The target is aspartyl-tRNA amidotransferase.

Target sequence: MSLRKQIMDDLKAAMKAGQSDKVSQIRGITAKIKDLDVAARASGAEVADPDIISALRSMIKSRTESAKMYRDGGRPELAENEEGEIATIQSYLPPELSEGTLKAAIEEAVKATGAASMKDMGKVMGVLKERFGADLDPAKASGLVKARLSA

Starting nanobody sequence: DVQLVESGGGLVQPGGSLRLSCAASGFIFSLHKMGWFRQAPGKEREFIGAISSRTGRTFYAVSVKGRFTISRDNSKNTLYLQMNSLRPEDTAVYYCAATTEATLQVSSFDYWGQGTLVTVSS

Predicted structure:
Amino acid sequence: MSLRKQIMDDLKAAMKAGQSDKVSQIRGITAKIKDLDVAARASGAEVADPDIISALRSMIKSRTESAKMYRDGGRPELAENEEGEIATIQSYLPPELSEGTLKAAIEEAVKATGAASMKDMGKVMGVLKERFGADLDPAKASGLVKARLSA
Amino acid sequence: DVQLVESGGGLVQPGGSLRLSCAASGFIFSLHKMGWFRQAPGKEREFIGAISSRTGRTFYAVSVKGRFTISRDNSKNTLYLQMNSLRPEDTAVYYCAATTEATLQVSSFDYWGQGTLVTVSS
């Protein structure tokens, strides 16, 4: 089942269950997918599950920043609204690769590429992206690769 | 001295119920999002669900939705997990965890309990 269909089915289910917060959260996701569809139509491209996953990760980053701003500004109930949206968005992402799994894969990629310094960052990241595809969170992985190559 | 202490684990037959508790101390419980995780032998730690610090909003993994219920009592600094309709695949060590971060990944949680074993078998 495609991610798009799963999200649409969940929207219908939340509407039938009267879950107004969940409906609002999922509509934010469908609006983002619609934006991707509009952009893809202009270039003749097609929106696939990896594109949606990348957008969902971007949405989480933005909402994480907003939640921090609300808590720093003494608005914790607004921060919790953002966190609720994050939780819903996260339910559509692949499971988090463990730090142990990522570190092992990074060692293998460093060995395979002969990487020695930060100038080799792209080579290592390329190997990881090919191995894990959409399961890889590029931001998390790049932080760990940077730590490994700058040691 | 942060402590999260789980209790209520044990042996139960399939279809049975258990209620887990997590007593918290050493931090401001009412400001923390609380979560339940579990880990079966040889597997990665799995998110079960979470409950927000102020509004009581709950979130569940698909594997337990409709069977498990999370609640908290901020006056007693206690987190609860009601587990109904238990299955053999629910056998695991169950962990209580706390965070102030926005996300619900294992890496997001700062404080962890020691775990309580739940065994579901005939």

All structures and binding changes described here are computed predictions, not measurements.

## Variant 1

Problem: The starting nanobody, numbered sequentially, is the incumbent. How does it fare with Lys33→Tyr in CDR1 plus Glu101→Asp and Ser107→Thr in CDR3?

Solution: The variant ranks far worse. In the incumbent, Lys33 forms a salt bridge with target Glu83, Glu101 only grazes that residue, and Ser107 hydrogen-bonds to target Glu96. The variant cannot be placed reliably, so its contacts are unknown. Losing the salt bridge is a plausible cause, but the mutations are not separated here.

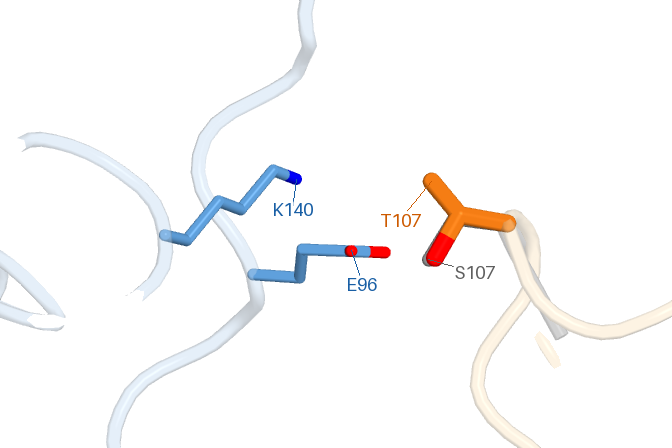
Ser107→Thr overlaid on the incumbent's pose near target Glu96 and Lys140, with the old side chain gray, the new one orange and target residues blue. Here and below, any dashes link polar atoms that lie close in one sampled model; only those that persist from model to model count as bonds in the text.

## Variant 2

Problem: What does Lys33→Arg do on its own?

Solution: It is predicted to weaken binding greatly, and no trustworthy pose emerges. Arginine keeps the positive charge that pairs with target Glu83, so charge alone seems insufficient. Its longer, broader side chain may not fit where lysine does.

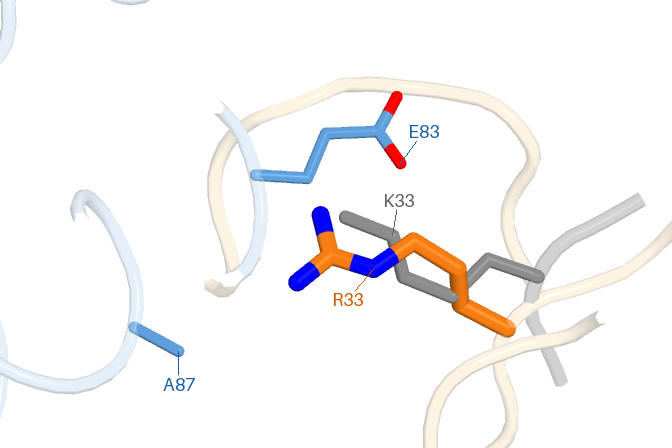
Lys33→Arg beside target Glu83 and Ala87.

## Variant 3

Problem: How does Leu104→Gln in CDR3 compare with the incumbent?

Solution: It ranks far worse. Leu104 rests against target Ala87, and its backbone hydrogen-bonds to target Gln90. Glutamine's placement is uncertain, but a polar amide is probably a poor partner for alanine's methyl group.

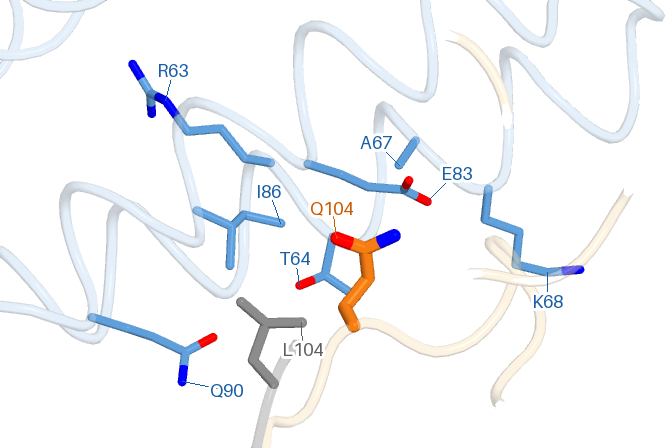
Leu104→Gln overlaid on the incumbent's pose near target Glu83, Ile86 and Gln90.

## Variant 4

Problem: What follows from combining Ala102→Val, Thr103→Pro and Gln105→Leu in CDR3?

Solution: Predicted binding weakens sharply. In the incumbent, Ala102 sits against target Thr64 and Glu83, Thr103 against target Ile86, and Gln105 against target Glu96. The new contacts are unresolved. Proline could distort the loop or valine crowd it, but no single mutation can be blamed.

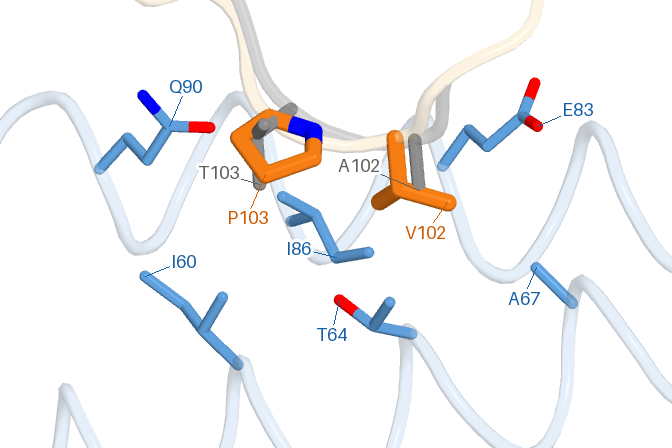
Ala102→Val and Thr103→Pro overlaid on the incumbent's pose near target Thr64, Glu83 and Ile86.

## Variant 5

Problem: Where does Thr103→Tyr rank?

Solution: It ranks far worse than the incumbent. The compact threonine lies against target Ile86, and an aromatic ring may need more room than this spot offers. Without a dependable pose, that remains an inference.

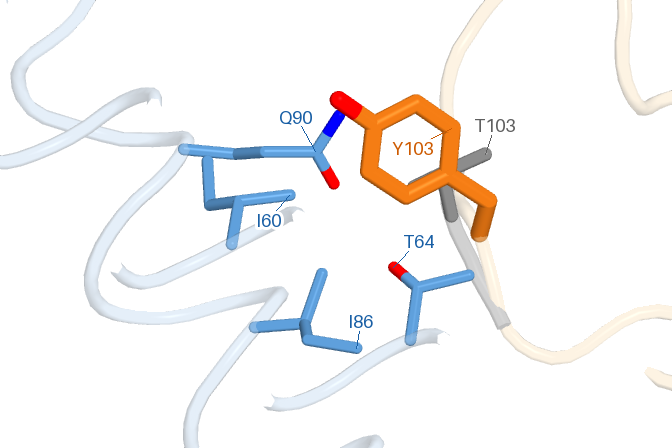
Thr103→Tyr among target Ile60, Thr64, Ile86 and Gln90.

## Variant 6

Problem: What happens with Arg54→Lys and Arg57→Ser in CDR2, together with Ser107→Glu in CDR3?

Solution: The combination is predicted to weaken binding substantially, and its position on the target is unclear. Arg54 originally touches target Pro76 and Glu80. Arg57 forms a salt bridge with target Asp21 and hydrogen-bonds to target Asn81 and the Glu80 backbone. Serine probably cannot span those distances, while Glu107 could repel target Glu96, the partner of Ser107. Any of these mutations may contribute.

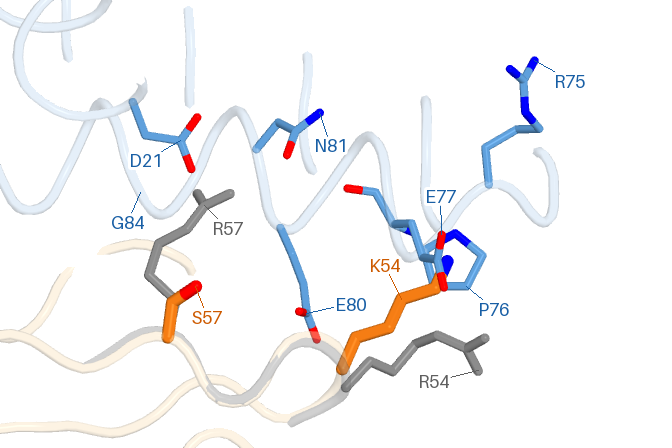
Arg54→Lys and Arg57→Ser overlaid on the incumbent's pose near target Asp21, Pro76, Glu80 and Asn81.

## Variant 7

Problem: How does CDR2 respond to Thr55→Tyr?

Solution: The variant ranks worse. Thr55 hydrogen-bonds to target Glu80 through both backbone and side chain. No reliable arrangement is found for tyrosine, whose hydroxyl probably sits too far from the backbone to serve the same role.

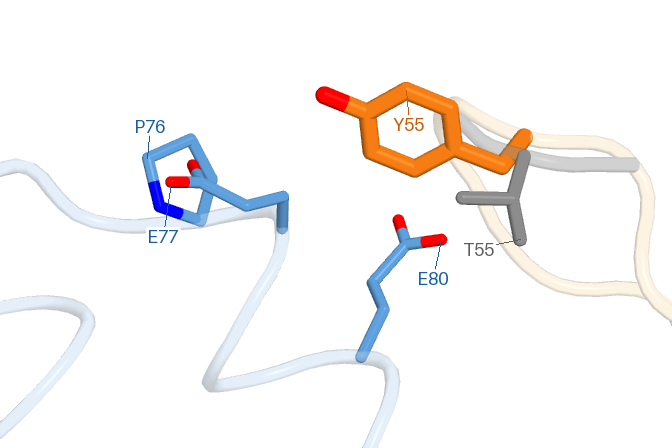
Thr55→Tyr beside target Pro76, Glu77 and Glu80.

## Variant 8

Problem: What is the effect of Thr103→Val?

Solution: Binding is predicted to be much weaker, with no convincing pose. Valine resembles threonine in shape and should suit target Ile86, so that contact does not explain the result. Since tyrosine also ranks far worse, the position may need both small size and a hydroxyl.

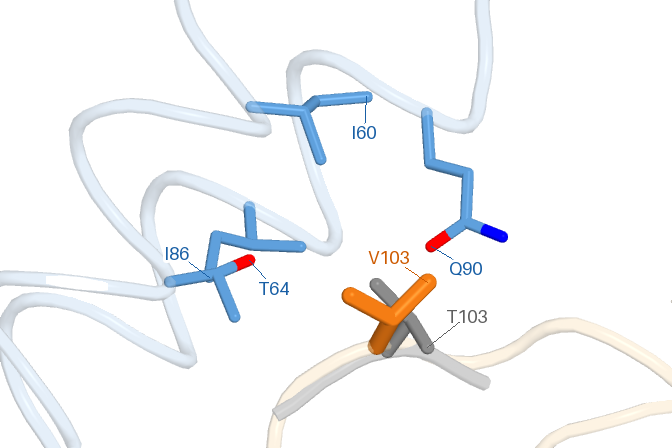
Thr103→Val among target Ile60, Thr64, Ile86 and Gln90.

## Variant 9

Problem: How does the nanobody fare with Lys33→Ala?

Solution: It ranks far worse, leaving the starting design as the incumbent. The pose is uncertain, but alanine cannot form a salt bridge with target Glu83. Together with the arginine result, this suggests that lysine's charge and shape both matter.

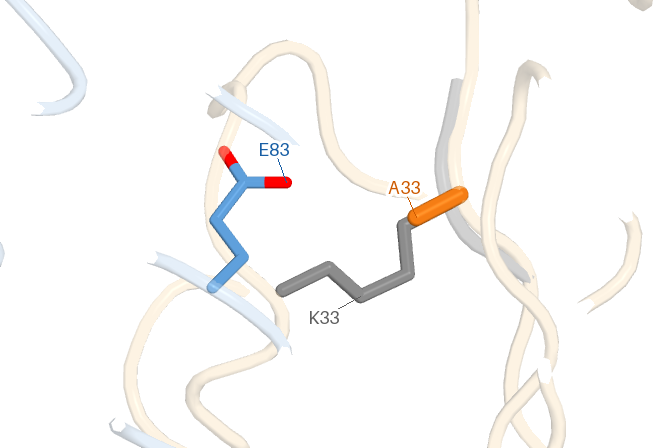
Lys33→Ala overlaid on the incumbent's pose beside target Glu83.

## Variant 10

Problem: What does Leu104→Phe change?

Solution: It is predicted to strengthen binding, and this variant becomes the incumbent. Phe104 keeps leucine's contact with target Ala87 and the backbone hydrogen bond to target Gln90, and also reaches target Glu83 and Ile86. The broad ring likely covers more of this helix face than leucine and suits it better than polar glutamine. In CDR2, Ser52 and Thr55 also settle against target Glu80.

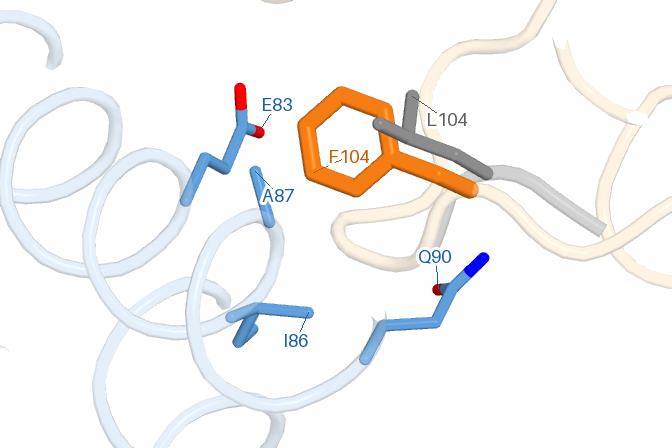
Leu104→Phe with target Glu83, Ile86, Ala87 and Gln90.

## Variant 11

Problem: With Phe104 carried forward, what comes of Ser52→Lys, Thr55→Lys and Val106→Gln?

Solution: The variant ranks far worse and has no well-defined pose. In the incumbent, Ser52 and Thr55 hydrogen-bond to target Glu80 and nestle against it, while Val106 makes a backbone hydrogen bond to target Glu96. Lysines complement glutamate's charge but may be too long to replace these short hydroxyl side chains. The share of each mutation is unknown.

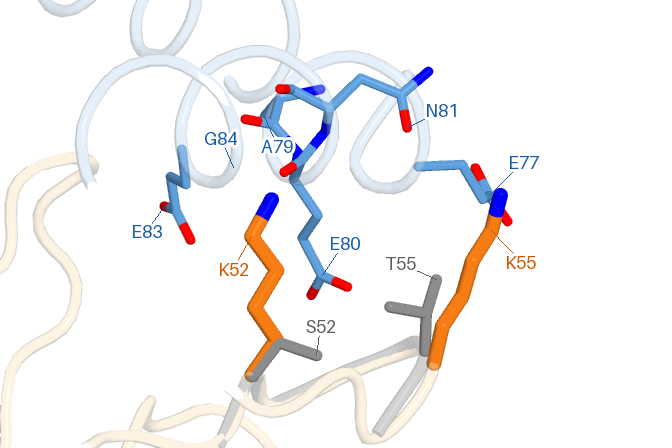
Ser52→Lys and Thr55→Lys overlaid on the incumbent's pose near target Glu77, Glu80 and Glu83.

## Variant 12

Problem: How does Gln105→Tyr in CDR3 compare?

Solution: It ranks better and joins Phe104 in the incumbent. Glutamine lies against target Glu96, whereas tyrosine contacts both Glu96 and Gln90 of the target. Its ring plausibly offers a wider surface to the carbon stems of these polar side chains.

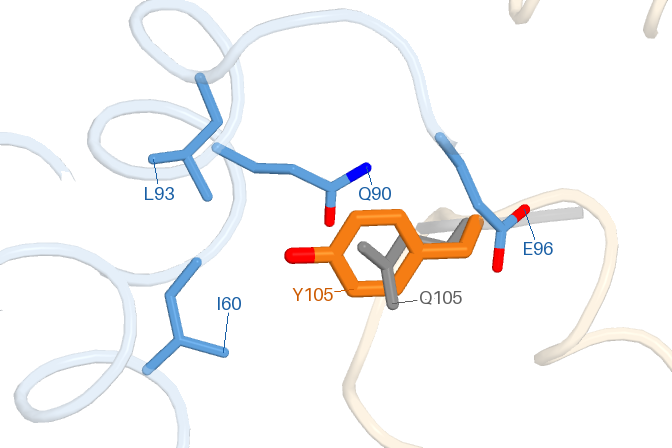
Gln105→Tyr with target Ile60, Gln90, Leu93 and Glu96.

## Variant 13

Problem: What does Val106→Tyr do in the same loop?

Solution: It is predicted to weaken binding, so valine stays. Tyrosine preserves the backbone hydrogen bond to target Glu96, lies along target Glu96, Leu97 and Ser98, and hydrogen-bonds to the target backbone at Leu97, Ser98 and Glu99. These additions do not explain the loss, and they show that more contact need not mean a better rank.

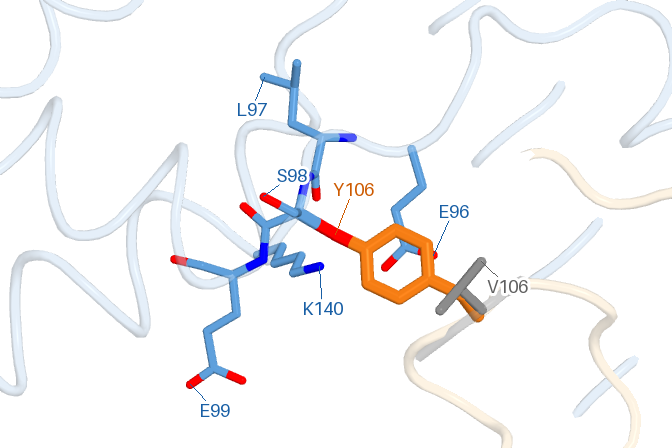
Val106→Tyr beside target Glu96, Leu97, Ser98 and Glu99.

## Variant 14

Problem: With Tyr105 present, what is the effect of Phe104→Leu?

Solution: The variant ranks worse, and Phe104 is kept. Leucine retains the contact with target Ala87 and the backbone hydrogen bond to target Gln90, but gives up the ring's packing against target Glu83, Ile86 and Gln90. Tyr105 apparently cannot replace that coverage.

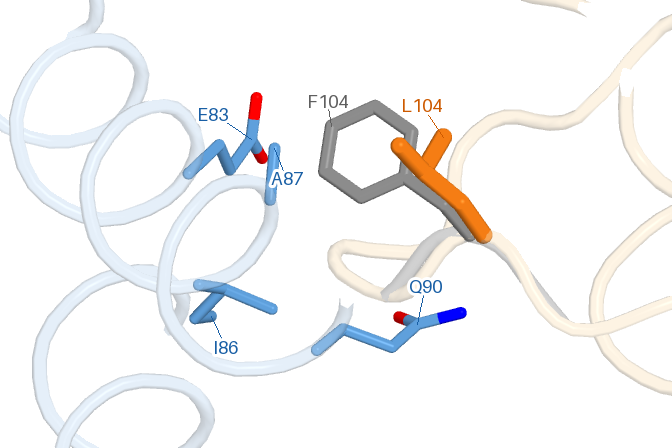
Phe104→Leu with target Glu83, Ile86, Ala87 and Gln90.

## Variant 15

Problem: How do Ser53→Tyr and Phe59→Tyr in CDR2 fare alongside Glu101→Lys in CDR3?

Solution: Together they are predicted to strengthen binding, and all are carried forward. Tyr53 keeps the backbone hydrogen bond to target Glu80 but trades serine's side-chain bond there for one to target Arg71, while leaning on Arg71 and Pro76. Tyr59 keeps phenylalanine's contacts with target Gly84 and Ala87 and adds Glu83.

Lys101, like the glutamate before it, only brushes target Glu83, though reversing the charge may ease repulsion. Elsewhere, binder Leu31 gains a backbone hydrogen bond to target Arg71, binder Thr100 meets the same arginine, and binder Arg54 reaches target Glu77. The gain cannot be assigned to any one mutation.

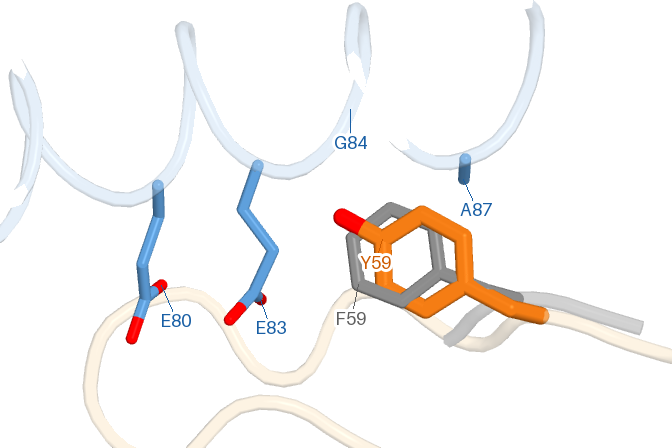
Phe59→Tyr with target Glu80, Glu83, Gly84 and Ala87.

## The design and its interface

Variant 15 is the best overall and ranks far better than the start. It carries Ser53→Tyr, Phe59→Tyr, Glu101→Lys, Leu104→Phe and Gln105→Tyr, and its interface is predicted with confidence.

Final sequence: DVQLVESGGGLVQPGGSLRLSCAASGFIFSLHKMGWFRQAPGKEREFIGAISYRTGRTYYAVSVKGRFTISRDNSKNTLYLQMNSLRPEDTAVYYCAATTKATFYVSSFDYWGQGTLVTVSS

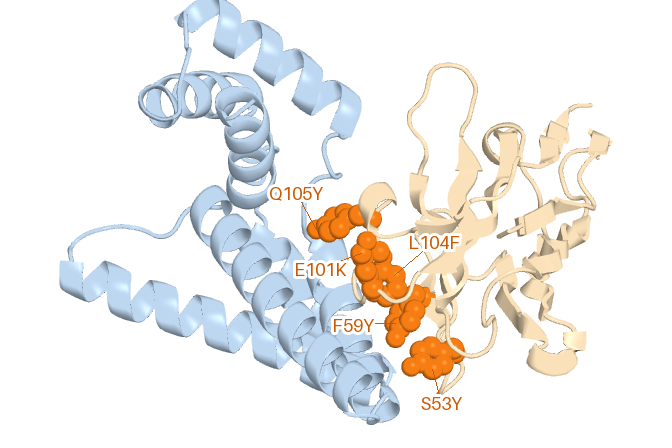
The whole final complex, with the target pale blue, the binder pale orange and side chains that differ from the start as orange spheres.

The predictions favor a binder that meets the target's acidic helix with closely fitted polar groups. Binder Lys33 pairs with target Glu83, the small hydroxyl side chains of Ser52 and Thr55 hold target Glu80, and the long Arg57 reaches target Asn81 and the Glu80 backbone. Beside target Ile86, binder Thr103 is preferred to both valine and tyrosine.

Around these anchors, the predictions favor aromatic rings: Phe104 across target Glu83, Ile86 and Ala87, and Tyr105 against target Gln90 and Glu96. Binder Tyr53, Tyr59 and Lys101 are supported only as a set.

The predictions argue against replacing binder Lys33 or Thr103, even with similar residues, against a smaller or polar side chain at binder position 104, and against tyrosine at binder positions 55 and 106.